# Fitting an antibody to the acidic edge of a cupin

An aspartate sits in a short loop between two strands of our target, a cupin domain-containing protein from a Spirochaetaceae bacterium. Around it we place an antibody Fv, then mutate the antibody a residue or two at a time. All structures and outcomes here come from computed predictions of the interface, and none from measurement.

Target sequence: MKSNEIPSFFTVHDLHSETLENGVQRGIFNAPGFQFLEYRFAPGAIFPVHSHEANEQMGLVLEGSIEMTIGDESRELSPGDYYYIPRGVPHGVKTLDKPVRVLDLFSPPREDLKR

Starting antibody: VH: EVQLQQSGPELVKPGASVKMSCKASGYTFTGYFMHWVKQKPGQGLEWIGYIKPRTGDTKYNEKFKGKATLTSDKSSSTAYMELSSLTSEDSAVYYCARRGREAYWGQGTLVTVSA VL: DIVMTQSPATLSVTPGDRVSLSCRASQSVGRAVHWYRQKSHESPRLLIKYATTLESGIPSRFSGSGSGSDFTLSINSVEPEDVGVYYCQNVLDLTGTFGSGTKLEIK

Predicted structure:
């Protein structure tokens, strides 16, 4: 199997799955023009405030609930809720009392996650 | 209409404390951070810190740690700042400000520390 | 701490002039810079968000540019009402550190 071909059908974590220092699990899918990340969080996890200078980001809550901070705004988001983060805008996530799954889309792909 | 109404001027003695208020109206108070800014007469703006009304979380400019304490009351949509151990260097106008989708500033609270 | 350095300290201009105000961050802040104008005896007013985004209700003669550590506020054709002090603000990681300001005067 050629490792440089993008499959037409897949499960993201079957392609790439890694565990971060804080126990968060991240699946990565890279295409030339966009990138998907699928995150799995434990309850009460904190993803500290950060920003992406070169990338727009959109996301979707798949399971559980999060407190999302974007710029100086914050909201509690539930499954089916979307969010959009322009380039350079600081944001952070706190999970509440249940496990969380979130899908993030980046365009262009983040260079640090091209693997 | 969004408004940030600050409490009236304070004349206080050195060594005392003062607590001022910023009452928000016209928007969902818990959806936005509240920032505080100091301006000495004829001088520039100094960022003090923010409070996140949804959680009570705060962040301070290092210069103001131990000087300023930020709190809020969700039920009254009011943010508070307490200044302790006042000196003449604390004589200034103090603003509350909301950032985010649109920015709004209070009218300022004048604090005068007189020996 | 990130220091925001503004120049010039004072700028005297004639109505109709194009002007540029400089703001330099001591470290890269990406696009995390806001610009404000404060008129005499008034609260500051936000002009530009995240280096380039014009705030609602601000005239189109105002624009912002830059990224990383060098930022510019431009006024295409200065009006008498534009007198005041202009501040840049580092908002990286939701902070709020201000520059020292540039005073804009009309000759």

The aspartate is target D72, and in the starting model it meets heavy-chain F33, H35 and R99. Target E67 and E73 add negative charge nearby, while target V49, V89 and P90 offer the light chain a nonpolar surface. Numbering runs sequentially along each chain rather than following an antibody scheme. Each variant is built on, and compared with, the best design so far, called the reference.

1. Q: Light-chain Y50 rests against target V89 and P90, and light-chain V91 grazes P90. What do Y50V and V91I do together? A: The variant ranks far worse, and the starting design remains the reference. No reliable pose emerges. Losing the aromatic ring from a nonpolar patch is a plausible cause, but the two mutations cannot be separated.

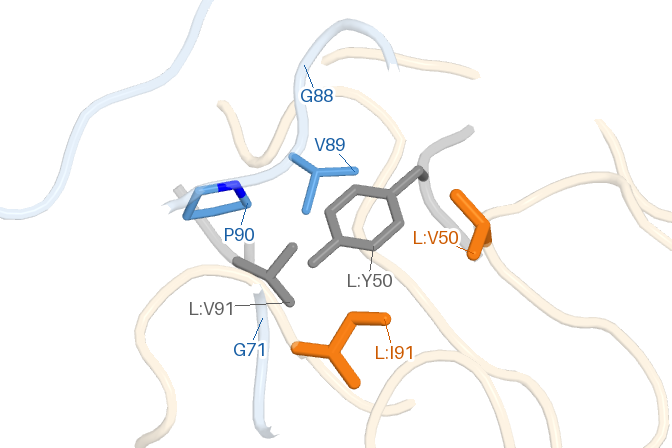
Light-chain Y50V and V91I near target V89 and P90, with old side chains in gray, new ones in orange and target residues in blue. In every panel, a dashed line is a polar contact in that particular model; the discussion ignores those that don't recur across predictions.

2. Q: Heavy-chain R101 forms a salt bridge with target E73 but lies close to the positive target R75. How does R101K fare? A: It is predicted to be neutral and is not kept. The lysine only brushes E73. Perhaps losing the attraction is offset by easing the repulsion.

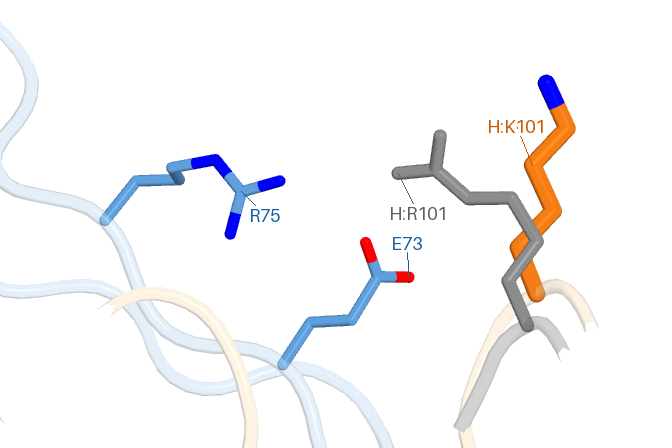
Heavy-chain R101K beside target E73 and R75.

3. Q: Heavy-chain T30 just reaches target S74, and heavy-chain H35 hydrogen-bonds to target D72. What about T30Y with H35R? A: Predicted affinity is lower, so the reference stands. The complex is too uncertain to read contacts from. Arginine complements aspartate in charge, but may be too long for this spot, and the tyrosine could also contribute.

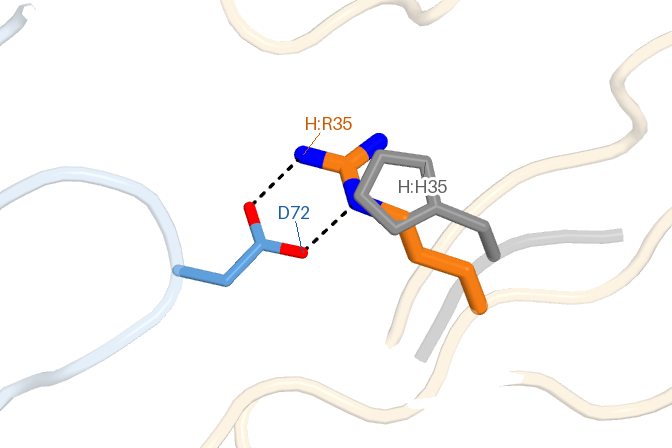
Heavy-chain H35R with target D72.

4. Q: Heavy-chain G31 pairs backbone to backbone with target S74, while light-chain R31 presses against the like-charged target R87. What follows from heavy-chain G31H plus light-chain R31L? A: This variant ranks better and becomes the reference. The histidine preserves the backbone bond and adds packing and hydrogen bonding to target R75. The leucine lies against target E53, R87 and G88. Either the added contacts or relief from charge repulsion could explain the gain.

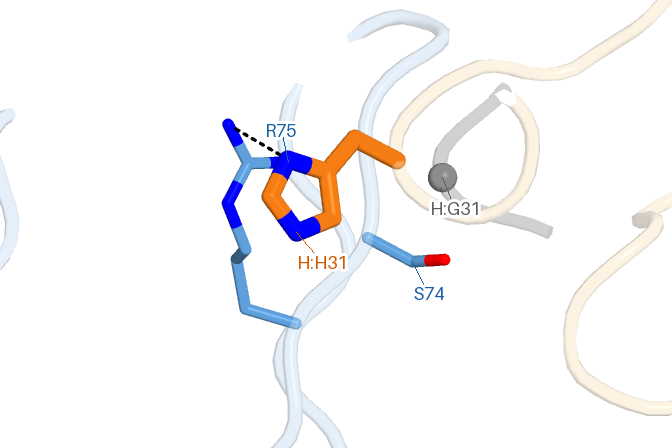
Heavy-chain G31H alongside target S74 and R75.

5. Q: Heavy-chain H35 bonds to target D72, and light-chain L31 contacts target E53, R87 and G88. How do H35F and L31N perform? A: The pair is computed to be strongly unfavorable and is dropped. The antibody cannot be placed with confidence. Phenylalanine cannot replace histidine's hydrogen bond, which may leave D72 short of a partner, though the asparagine may matter too.

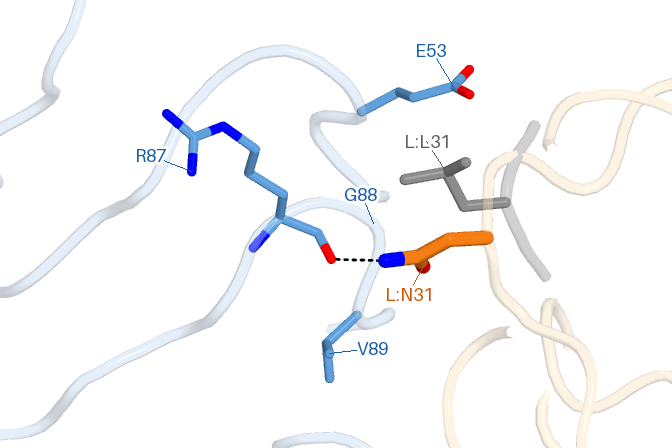
Light-chain L31N among target E53, R87, G88 and V89.

6. Q: Heavy-chain H31 engages target S74 and R75, and light-chain Y50 covers target V89 and P90. What happens with H31V and Y50N? A: Predicted affinity is far lower, and neither is retained. There is no trustworthy pose to inspect. Both variants that replace light-chain Y50 fare badly, which suggests that its ring matters, although each carries a second mutation.

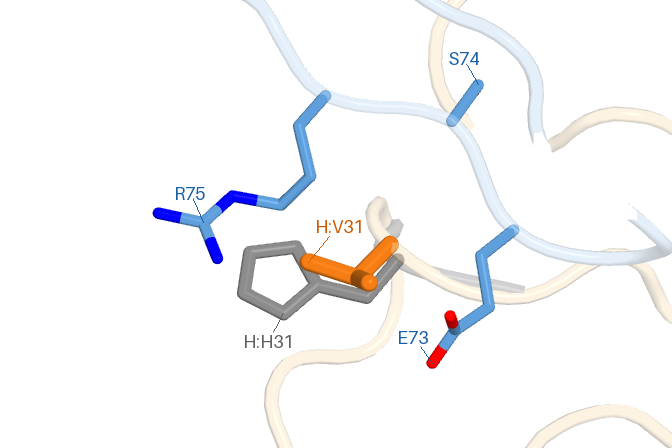
Heavy-chain H31V near target E73, S74 and R75.

7. Q: What does heavy-chain H35W do alone, in place of the histidine that hydrogen-bonds to target D72? A: It is predicted to be highly deleterious, and the histidine stays. No dependable binding mode appears, and this time a single mutation is responsible. Arginine, phenylalanine and tryptophan are all larger than histidine, so the position probably needs a compact polar partner for D72.

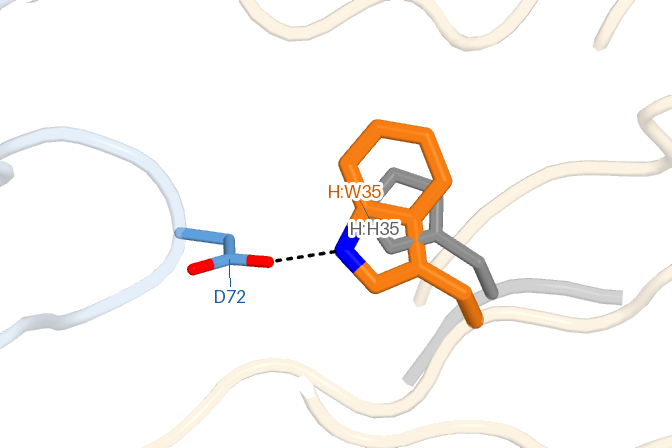
Heavy-chain H35W next to target D72.

8. Q: Light-chain D93 skims target V49 and P90, while light-chain L94 sits on target V49, G71 and P90. What comes of D93G with L94W? A: Predicted affinity is higher, making this the reference. The tryptophan keeps leucine's contacts, extends over target T69, H91 and G92, and hydrogen-bonds to the backbone of G71 and P90. The glycine stays peripheral. Broader coverage plausibly outweighs the hydrogen bonds lost from the heavy-chain H31 backbone to target R75 and from heavy-chain Y32 to target E73, though the glycine may also help.

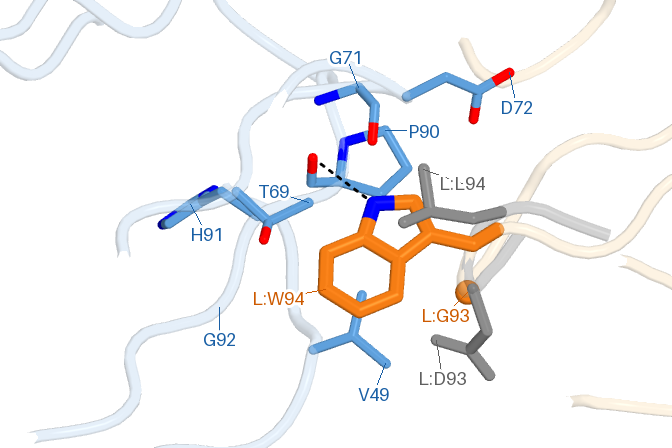
Light-chain L94W and D93G with target V49, T69, G71, P90, H91 and G92.

9. Q: Heavy-chain H31 bonds to the backbone of target S74 and uses its side chain on target R75. What if H31G restores the original residue? A: The variant ranks about the same, and the reference keeps H31. Glycine bonds to both S74 and R75 through its backbone. The histidine side chain thus seems dispensable here, hinting that light-chain R31L mattered more in variant 4.

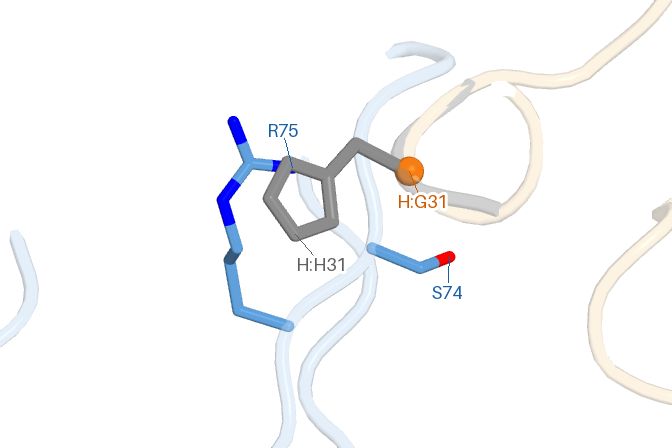
Heavy-chain H31G beside target S74 and R75.

10. Q: Heavy-chain H31 contacts target S74 and R75, and heavy-chain R99 makes a salt bridge with target D72. Where do H31Q and R99K lead? A: They are computed to be unfavorable and are set aside. Glutamine preserves histidine's contacts, and heavy-chain Y32 regains its bond to target E73. The lysine, however, touches D72 without forming the salt bridge, which makes it the likelier cause.

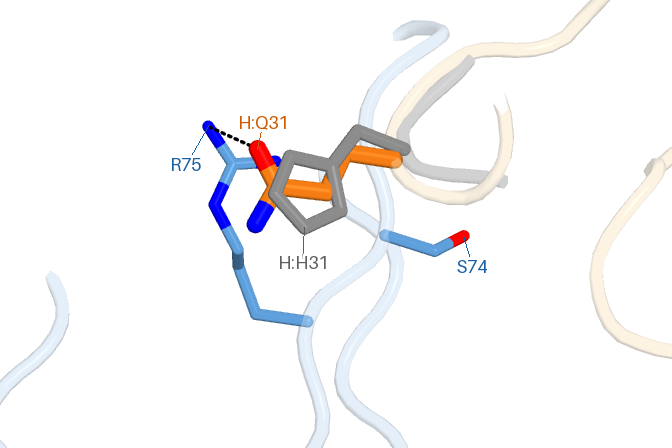
Heavy-chain H31Q with target S74 and R75.

11. Q: Light-chain L31 now lies against target R87 and G88, and light-chain W94 spans the patch around target G71 and P90. What do the reversions L31R and W94L do? A: The result ranks worse, leaving the reference unchanged. Arginine picks up hydrogen bonds with target E53 but again crowds the positive R87. Leucine gives up tryptophan's wider reach and its bonds to the target backbone. Either effect could account for the decline.

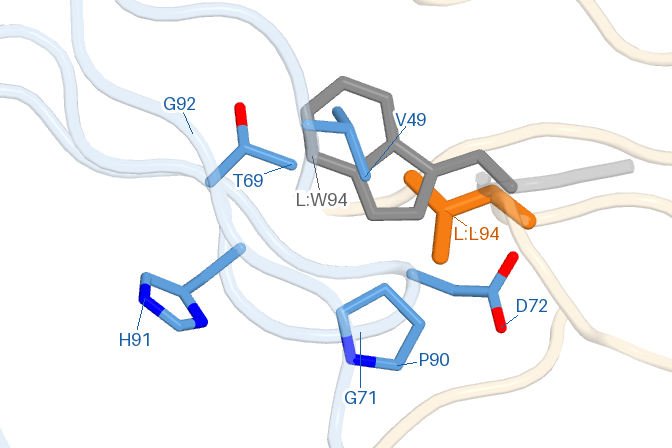
Light-chain W94L near target V49, T69, G71, P90, H91 and G92.

12. Q: Heavy-chain F33 leans on target T69 and D72 and bonds to the D72 backbone, while light-chain L31 meets target R87 and G88. How do F33Y and L31H turn out? A: Predicted affinity is much lower, and both are discarded. Tyrosine keeps the same contacts, and histidine shifts to bond with target E53. Heavy-chain D57 loses a salt bridge with target K94. Light-chain W94 gains contact with D72 but loses its bond to target P90 and its packing against target G92. These shifts suggest a disturbed fit without clearly explaining so large a drop.

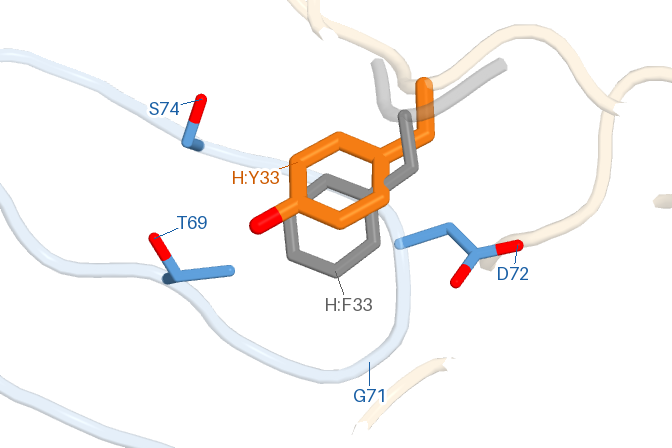
Heavy-chain F33Y among target T69, G71, D72 and S74.

13. Q: Heavy-chain R54 forms a salt bridge with target E67, and light-chain G30 hardly reaches target E53. What is the effect of R54K with G30R? A: The combination is predicted to be deleterious and is not adopted. Light-chain R30 and L31 both settle against E53, and heavy-chain Y32 bonds to target E73, but the lysine only grazes target E67 and E76. Looser contact there may be the cost, or the light-chain loop may prefer glycine.

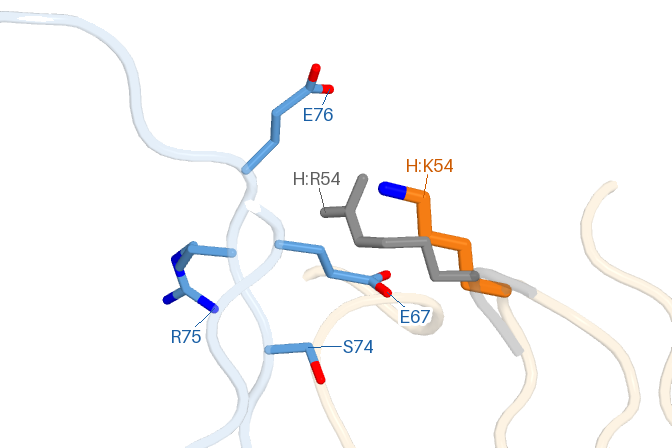
Heavy-chain R54K near target E67 and E76.

14. Q: Light-chain V91 lightly touches target P90, and light-chain W94 bonds to the backbone of target G71 and P90. What about V91Y plus W94Q? A: The variant ranks far worse, so the reference holds. The antibody adopts a different pose, with tyrosine against target G71 and D72 and glutamine over at target E73 and S74. Removing the large ring, adding bulk nearby, or both may undo the original fit.

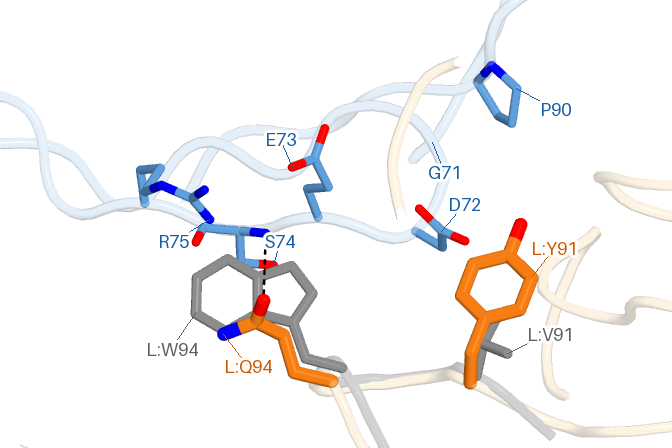
Light-chain W94Q and V91Y with target G71, D72, E73, S74 and P90.

15. Q: Heavy-chain F33 contacts target T69 and D72, with a backbone bond to the latter. How does F33L compare? A: It is computed to be favorable and joins the reference. Leucine keeps the D72 interactions but leaves T69, against which heavy-chain K52 now packs. The heavy-chain H31 backbone and Y32 recover their bonds to target R75 and E73, although heavy-chain R54 loses its salt bridge with target E67. A smaller side chain may let its neighbors settle closer, consistent with the poor showing of the tyrosine variant.

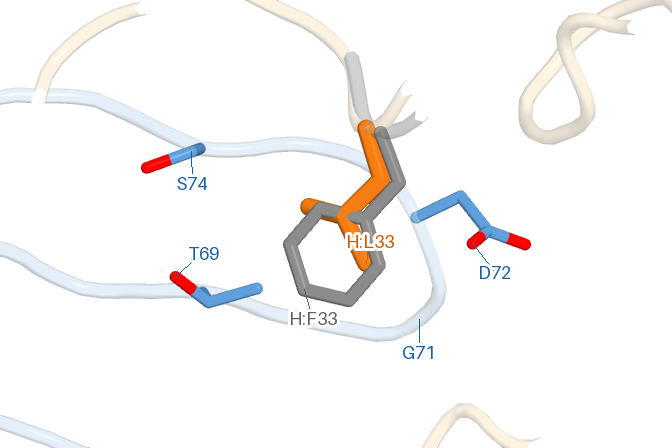
Heavy-chain F33L beside target T69, G71, D72 and S74.

16. Q: Heavy-chain R99 and R101 form salt bridges with target D72 and E73, respectively. What happens with R99I and R101Y? A: They are predicted to be severely deleterious, and both arginines stay. No convincing pose is found. Stripping positive charge from a loop that faces these acids is the likely reason, and the earlier lysine variants hint that R99 is the more sensitive position.

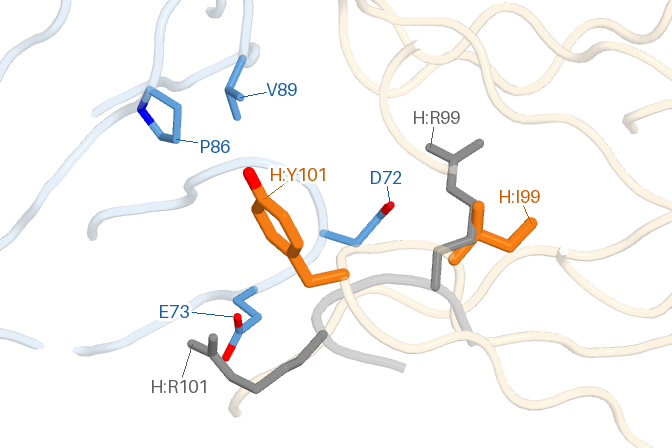
Heavy-chain R101Y and R99I with target D72, E73, P86 and V89.

17. Q: Heavy-chain T55 makes only glancing contact with target E67, as does heavy-chain G100 with target D72. What do T55R and G100A bring? A: Predicted affinity is higher, and both are kept. The arginine forms salt bridges with target E67 and E76, while the alanine nestles against D72. Heavy-chain R54 recovers its bridge to E67, and heavy-chain R101 packs against target E73 as heavy-chain Y32 loses its bond there. Better charge matching and snugger packing may both contribute.

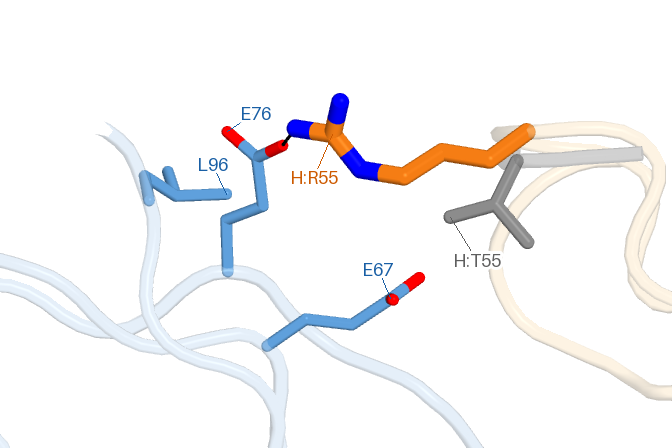
Heavy-chain T55R near target E67, E76 and L96.

Variant 17 is the best design overall. It ranks far better than the start, and its interface is predicted with confidence. It carries heavy-chain G31H, F33L, T55R and G100A, along with light-chain R31L, D93G and L94W.

Final antibody: VH: EVQLQQSGPELVKPGASVKMSCKASGYTFTHYLMHWVKQKPGQGLEWIGYIKPRRGDTKYNEKFKGKATLTSDKSSSTAYMELSSLTSEDSAVYYCARRAREAYWGQGTLVTVSA VL: DIVMTQSPATLSVTPGDRVSLSCRASQSVGLAVHWYRQKSHESPRLLIKYATTLESGIPSRFSGSGSGSDFTLSINSVEPEDVGVYYCQNVLGWTGTFGSGTKLEIK

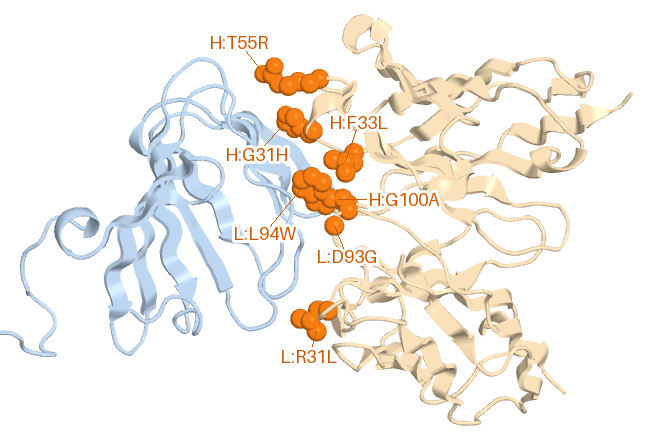
The whole final complex, with the target in pale blue, the antibody in pale orange and side chains that differ from the start as orange spheres.

The predictions favor a binder that closely surrounds target D72, with a compact histidine at heavy-chain 35, an arginine at heavy-chain 99 and a leucine rather than an aromatic ring at heavy-chain 33. Single mutations support the choices at 33 and 35, while most other preferences are inferred from pairs. Alanine at heavy-chain 100 fits alongside, and arginines at heavy-chain 54 and 55 suit target E67 and E76. Heavy-chain 31 accepts glycine or histidine, and heavy-chain 101 accepts lysine or arginine.

On the light-chain side, the predictions favor aromatic cover around target P90, from tyrosine at 50 and tryptophan at 94, with a nonpolar leucine at 31 beside target R87. They argue against enlarging heavy-chain 35, giving up the salt bridge to D72, shrinking either light-chain aromatic, or setting a positive charge against R87.